Side-chain replacements in a minibinder against Trichinella mL53

The target is large ribosomal subunit protein mL53 from Trichinella: MPLLWQRIRSGVRWHPNEQAAKAAAAMTLKSVKSICVRFDPFSAGNRSIREFLNVAMSDRCIQTNMNCRVTTEIKNDRSKPTLEVQFENGLNLICNSFNMSLLDLLRVFNKYSTSVQMQSKK

The starting design is an 88-residue minibinder: SSGLSQREIEDLVVDAHMAFLERQPGFELLSEEDKRTLRKLPRQFGRFVHAEFERQGSIPRGELREASDFFGDLVLIEFNQIVRRKAQ

Predicted starting complex, target first:
């Protein structure tokens, strides 16, 4: 068995606390033009941004906006991870996700997503 | 170090990811151009693994596993986006 390269999909399912589950269920990409994830794979603090991306790219969220562009910028410089969300109205949300939990990221995203949706009409 | 060249590590990582994708629904819809595109992220990861080995002499198994899992998620996300576009 190759030790380094074999990806084993762990069936690990964690049940986020009730608040995180509610925030994830409320997530929508309707107002989102693009998402950019920046990280160094061998630096600390990548778990929350990985979790956020898995929620955002779930079948449910993707179906809310099939045109949302997702990009990654992978670093080798020990930089801390960041999440950048570009909304349709021109607002850019940038989170230094290193010290933010999944719940923190979802709450900030949902706050701005809802605000942008309220401003947008036909 | 592992005794493998950078290219050998890249090829191992790419081959593992493509073998995983070959088992996923929708793989038959991919063009050769799509497959070339999908190899880019795993190859980049292989380069990062090699660079990290050169930097530190080893990679703790837990760090390698977490990095590998994240890249696998990214590759699968890109794969699913391509498949969705082709199925429409």
């Amino acid at each position: 068995m190759p030790l380094l390269w074999q990806r084993i999909r762990s069936g690990v399912r964690w049940h986020p606390n009730e608040q995180a589950a509610k925030a994830a269920a409320a997530m929508t990409l309707k107002s989102v033009k693009s998402i950019c994830v920046r990280f160094d794979p061998f630096s600390a603090g990548n778990r929350s941004i990985r979790e956020f991306l898995n929620v955002a790219m779930s079948d449910r969220c993707i179906q809310t906006n099939m045109n949302c562009r997702v990009t990654t910028e992978i670093k080798n410089d020990r930089s801390k991870p960041t999440l950048e969300v570009q909304f349709e109205n021109g607002l850019n949300l940038i989170c230094n996700s290193f010290n933010m939990s999944l719940l923190d990221l979802l709450r900030v995203f949902n706050k701005y997503s809802t605000s942008v949706q309220m401003q947008s009409k036909k | 170090s592992s005794g493998l060249s950078q290219r050998e590590i890249e090829d191992l990582v790419v081959d593992a990811h493509m073998a995983f994708l070959e088992r996923q629904p929708g793989f038959e819809l991919l063009s050769e151009e799509d497959k070339r595109t999908l190899r880019k992220l795993p190859r980049q990861f292989g380069r990062f693994v090699h660079a990290e080995f050169e930097r530190q002499g080893s990679i703790p198994r837990g760090e390698l596993r977490e990095a590998s899992d994240f890249f696998g998620d990214l590759v699968l996300i890109e794969f699913n986006q391509i498949v969705r576009r082709k199925a429409q």

The site spans target strands bearing Phe39, Thr72 and Ile74, a helix bearing Arg50 and Leu53, and loops bearing Pro41, Phe42 and Arg78. The binder meets it with its second and third helices. All structures and outcomes here are computed, and none is measured.

Round 1 makes F70M in the binder's third helix, where Phe70 rests against target Phe39, Asn46, Ile49 and Arg50. The modelled interface deteriorates, and Phe70 stays. The variant cannot be placed reliably, so a need for the ring is only an inference.

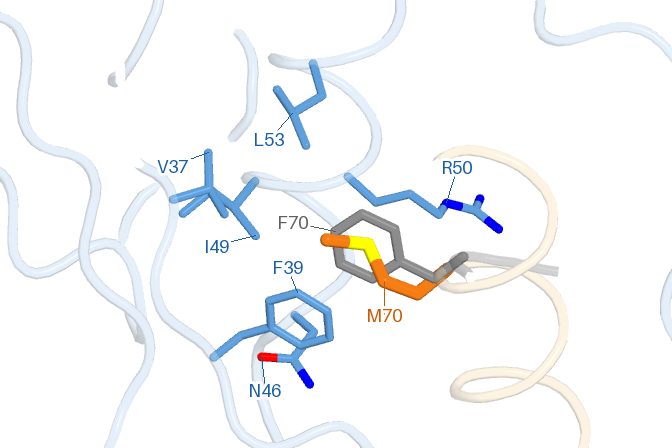
F70M near target Phe39, Ile49 and Arg50, with the old side chain gray, the new one orange and target residues blue. Only one of the repeated predictions is pictured each time, with dashes for its possible hydrogen bonds; the description keeps to bonds found in a majority of the models.

Round 2 makes D73E one turn along, where Asp73 forms a salt bridge with target Arg50 and a hydrogen bond to Asn54. The predicted gain is large, and this becomes the best design so far. Glu73 keeps only the salt bridge, and the binder shifts: its Leu41 reaches target Thr72 and Ile74, and its Phe45 reaches target Pro41, while its Phe70 and Phe71 shed some contacts. The extra methylene may let the charges stay paired while the second helix settles closer.

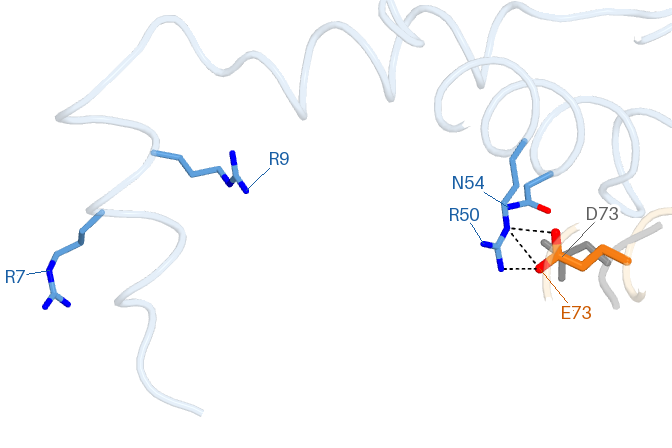
D73E beside target Arg50 and Asn54.

Round 3 tries L41F in the second helix, where Leu41 now touches target Thr72 and Ile74. The prediction is essentially unchanged, and leucine stays. Phenylalanine meets the same pair, so its bulk seems to add nothing.

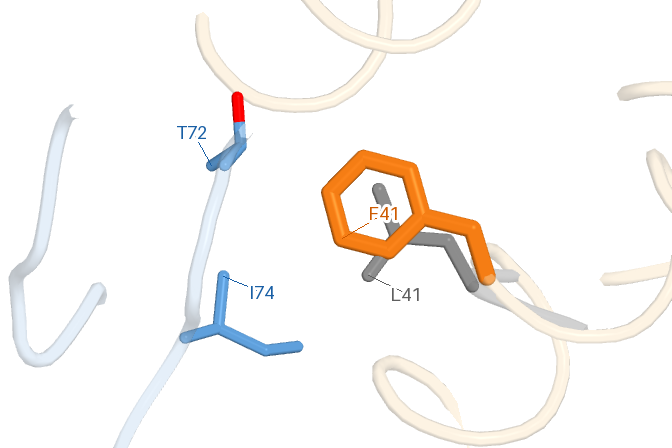
L41F by target Thr72 and Ile74, with the old binder overlaid on the new pose.

Round 4 combines F70Y and L74V. Binder Phe70 lies against target Phe39, Ile49, Arg50 and Leu53, and binder Leu74 against target Phe39 and Thr72. The predicted loss is large, and neither is kept. Tyr70 trades target Ile49 and Leu53 for Asn46, while Val74 keeps both partners. That suggests trouble at position 70, though the pair cannot establish it.

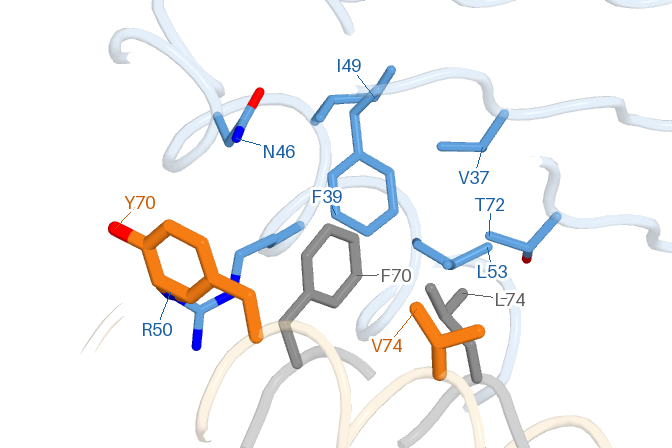
F70Y and L74V among target Phe39, Ile49, Leu53 and Thr72.

Round 5 makes F70Y alone, changing the ring that touches those same four target residues. The modelled interface deteriorates sharply, and Phe70 remains. No dependable pose emerges, but tyrosine is enough for a large loss, perhaps because its hydroxyl is costly to bury among nonpolar side chains.

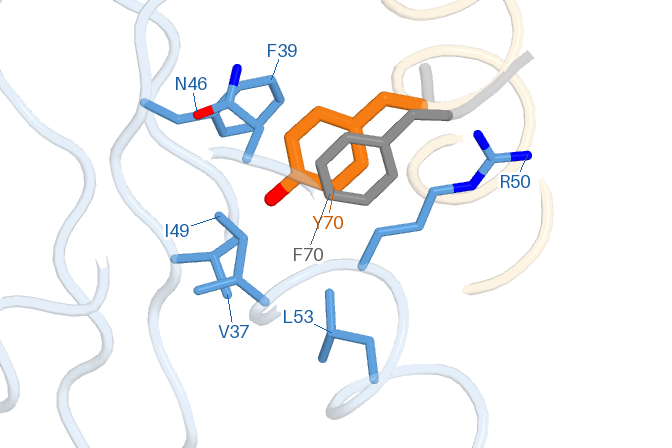
F70Y overlaid on the earlier design's pose, near target Phe39, Ile49 and Leu53.

Round 6 makes F48L in the second helix, where Phe48 covers target Ile74, Lys75 and Asn76. It is expected to hurt and is dropped. Leucine gains target Pro41 but loses Lys75, and binder Leu41 and Phe45 each lose a contact. Despite new contacts from the third helix, a broad ring probably suits this stretch better.

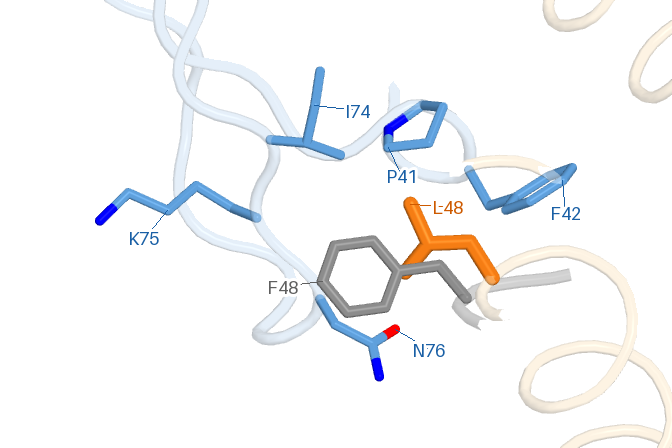
F48L beside target Pro41, Ile74, Lys75 and Asn76.

Round 7 makes Q56R late in the second helix, where Gln56 only grazes target Arg78. The modelled interface improves, and the replacement is carried forward. Arg56 sits near the like charge of Arg78, and binder Glu63 loses touch with target Phe42, so the contacts do not explain the gain.

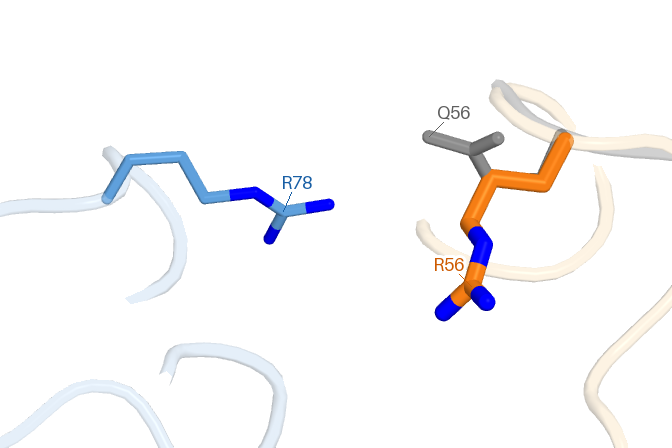
Q56R near target Arg78, with the old binder superposed on the new pose.

Round 8 tries E52F, where binder Glu52 leans on target Phe42 and forms a salt bridge with target Arg78. A large predicted loss follows, and Glu52 stays. Phenylalanine still touches Phe42 but cannot pair with Arg78. The acid probably matters for balancing that charge, especially with binder Arg55 and Arg56 nearby.

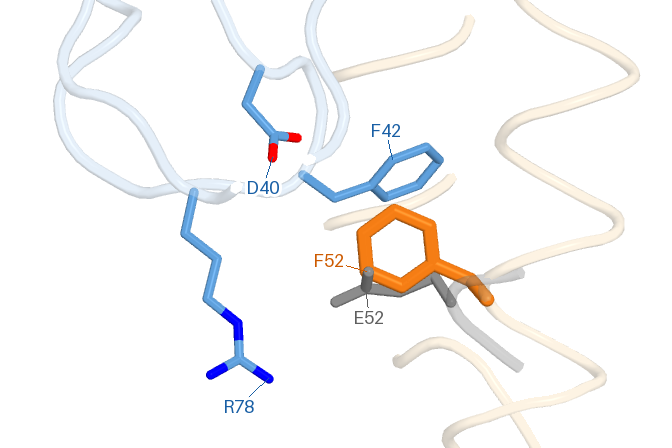
E52F with target Asp40, Phe42 and Arg78.

Round 9 pairs V49I with F71M. Binder Val49 touches target Phe42, while binder Phe71 scarcely reaches target Ile74. The result is a predicted gain, and both join the best design so far. Ile49 keeps its partner, Met71 rests on target Phe39 and Ile74, and binder Glu63 regains target Phe42. Flexible methionine may fit where the ring could not, but neither replacement can be credited alone.

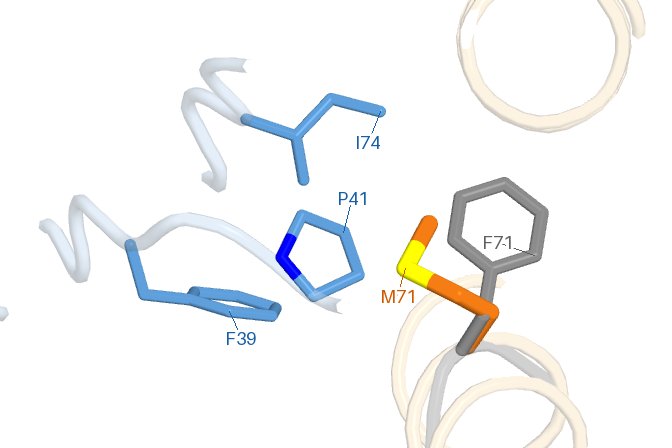
F71M near target Phe39, Pro41 and Ile74.

Round 10 makes R84L late in the third helix, where Arg84 lies against target Ile62. The modelled interface holds level, and arginine stays. Leucine only brushes Ile62, so a nonpolar side chain apparently finds little to bury.

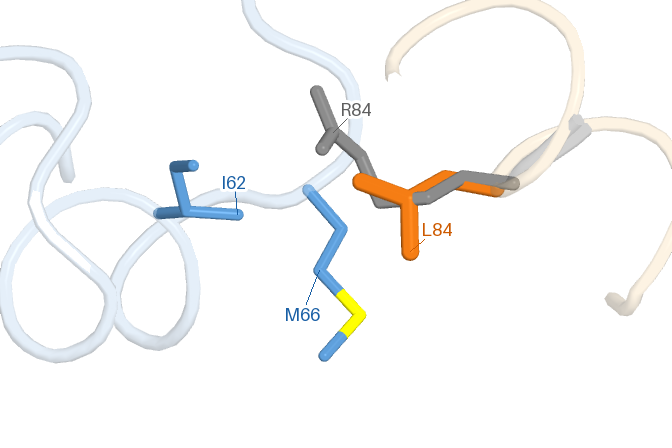
R84L beside target Ile62 and Met66.

Round 11 tries R84F at the same contact with target Ile62. Again the prediction hardly moves, and Arg84 remains. The ring touches target Met66 instead, and binder Gln81 gains a hydrogen bond to the backbone of target Cys68. This position seems tolerant.

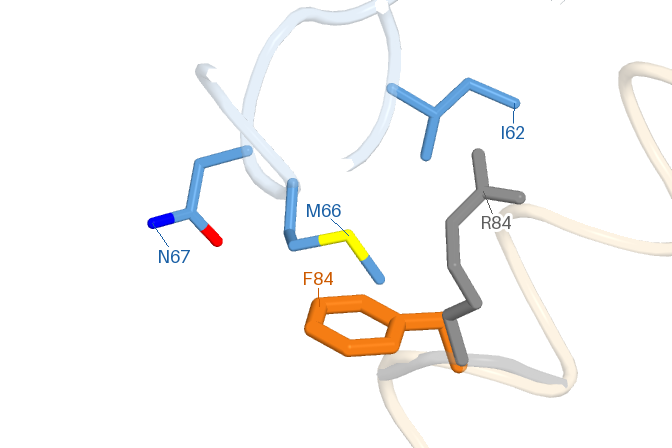
R84F near target Ile62, Met66 and Asn67.

Round 12 repeats F70M on the best design so far, where Phe70 contacts target Phe39, Ile49, Arg50 and Leu53. It is expected to hurt greatly and is set aside. Like tyrosine, methionine exchanges target Ile49 and Leu53 for Asn46, suggesting that phenylalanine's fit against the target helix is hard to reproduce.

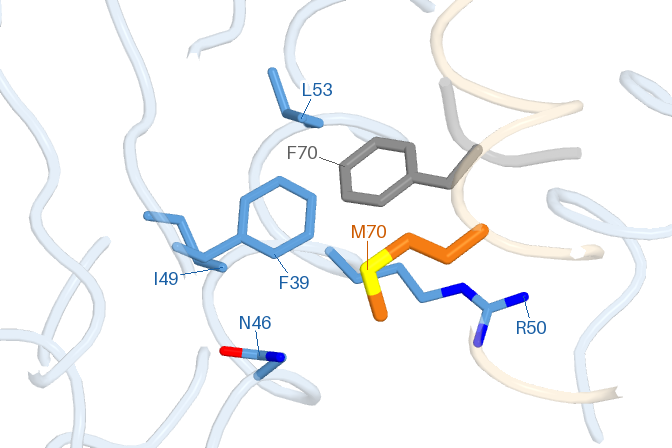
F70M among target Phe39, Asn46, Ile49, Arg50 and Leu53.

Round 13 combines R55E and L64Y. Binder Arg55 lies against the like-charged target Arg78, and binder Leu64 touches target Phe42. There is no clear predicted change, and neither is kept. Glu55 forms a salt bridge with Arg78, while Tyr64 has no lasting contact. The effects may cancel, or both may be small.

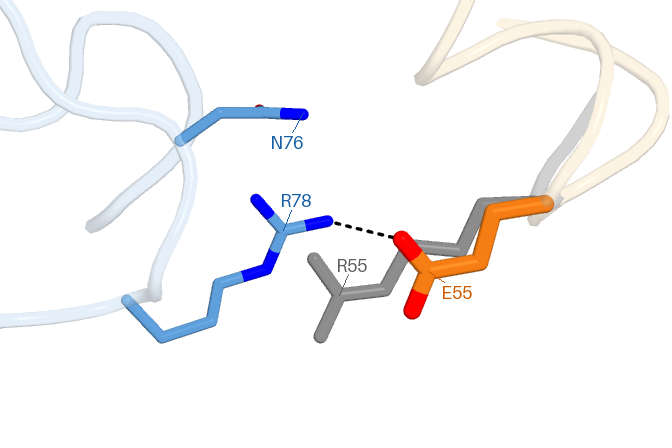
R55E beside target Asn76 and Arg78.

Round 14 makes L64F early in the third helix, at leucine's contact with target Phe42. The modelled interface is about as good, and Leu64 stays. The new ring only skims Phe42, which suggests this contact contributes little.

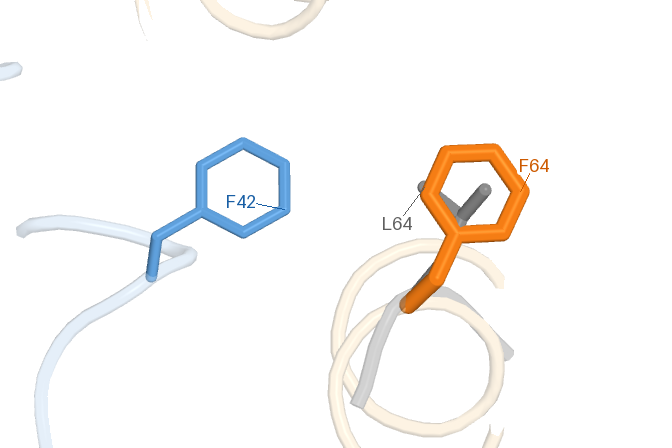
L64F next to target Phe42.

Round 15 pairs D15R with L74V. Asp15, in the binder's first helix, has no steady target partner, while binder Leu74 touches target Phe39. The predicted effect is neutral, and neither is retained. Arg15 also lacks a partner, and Val74 meets target Phe39 and Thr72. Valine appears adequate, consistent with tyrosine causing the loss in round 4.

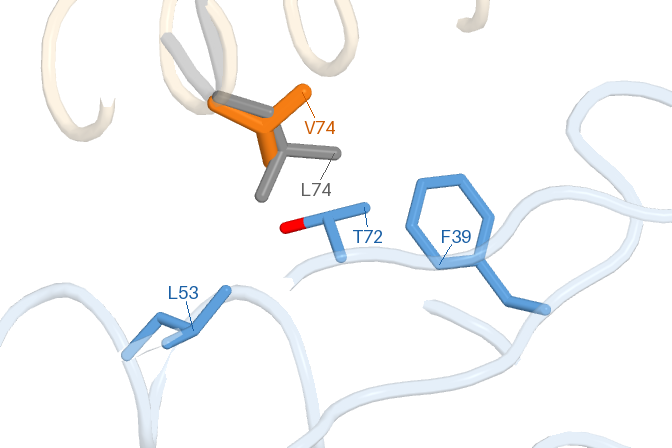
L74V by target Phe39, Leu53 and Thr72, with the old binder overlaid on the new pose.

Round 16 combines F48Y and G62S. Binder Phe48 covers target Ile74, Lys75 and Asn76, and binder Gly62 makes no consistent contact. The prediction stays level, and neither is adopted. Tyr48 keeps all three partners and Ser62 gains none. Set beside leucine's result, this suggests position 48 favors an aromatic ring and has room for a hydroxyl.

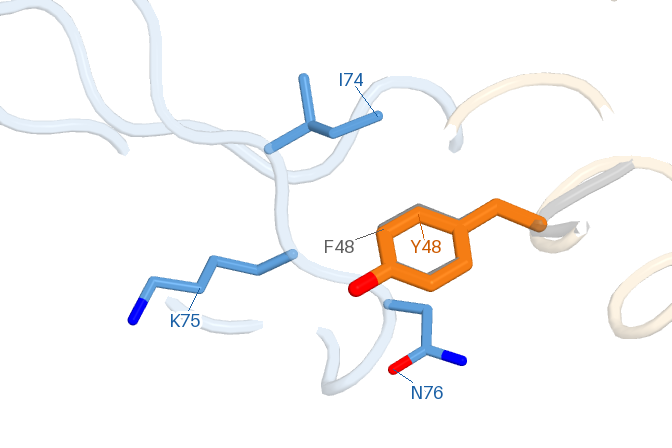
F48Y by target Ile74, Lys75 and Asn76, with the old binder superposed on the new pose.

Round 17 tries Q44K in the second helix, where Gln44 rests on target Ile74 and hydrogen bonds to its backbone. Neither gain nor loss is predicted, and Gln44 stays. Lysine preserves both interactions, probably because it too offers a long chain ending in a donor.

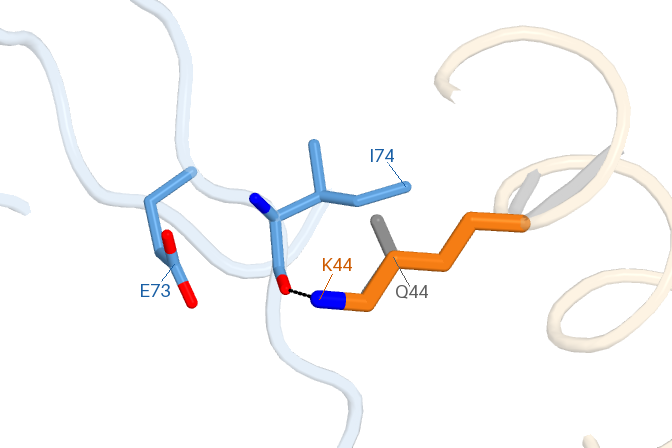
Q44K beside target Glu73 and Ile74.

The best design overall comes from round 9 and carries V49I, Q56R, F71M and D73E, with a confidently modelled interface and a large predicted gain over the start: SSGLSQREIEDLVVDAHMAFLERQPGFELLSEEDKRTLRKLPRQFGRFIHAEFERRGSIPRGELREASDFMGELVLIEFNQIVRRKAQ

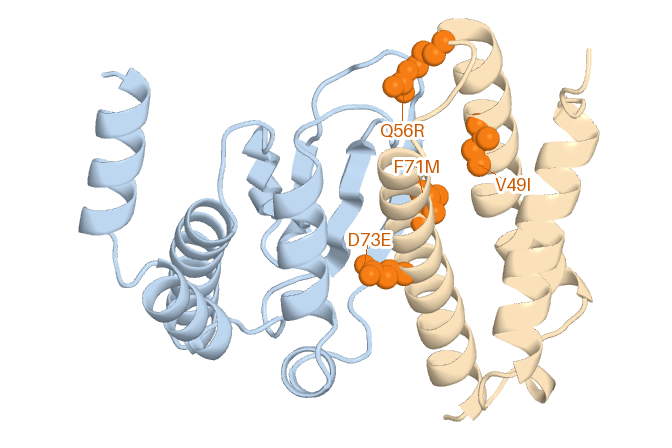
The final complex, with the target pale blue, the binder pale orange and side chains that differ from the start as orange spheres.

The predictions favor a nonpolar center flanked by two salt bridges. Binder position 70 wants phenylalanine against target Phe39, Ile49 and Leu53, and position 48 wants an aromatic ring over target Ile74 to Asn76. Glutamate is favored at binder positions 73 and 52, facing target Arg50 and Arg78 respectively. Binder Ile49 and Met71 are favored as a pair, and Arg56 for reasons the contacts leave unclear.

Binder positions 41, 44, 64, 74 and 84 appear to tolerate the replacements tried without predicted benefit. The choices to avoid, all expected to weaken binding, are methionine or tyrosine at 70, leucine at 48, phenylalanine at 52 and the shorter aspartate at 73.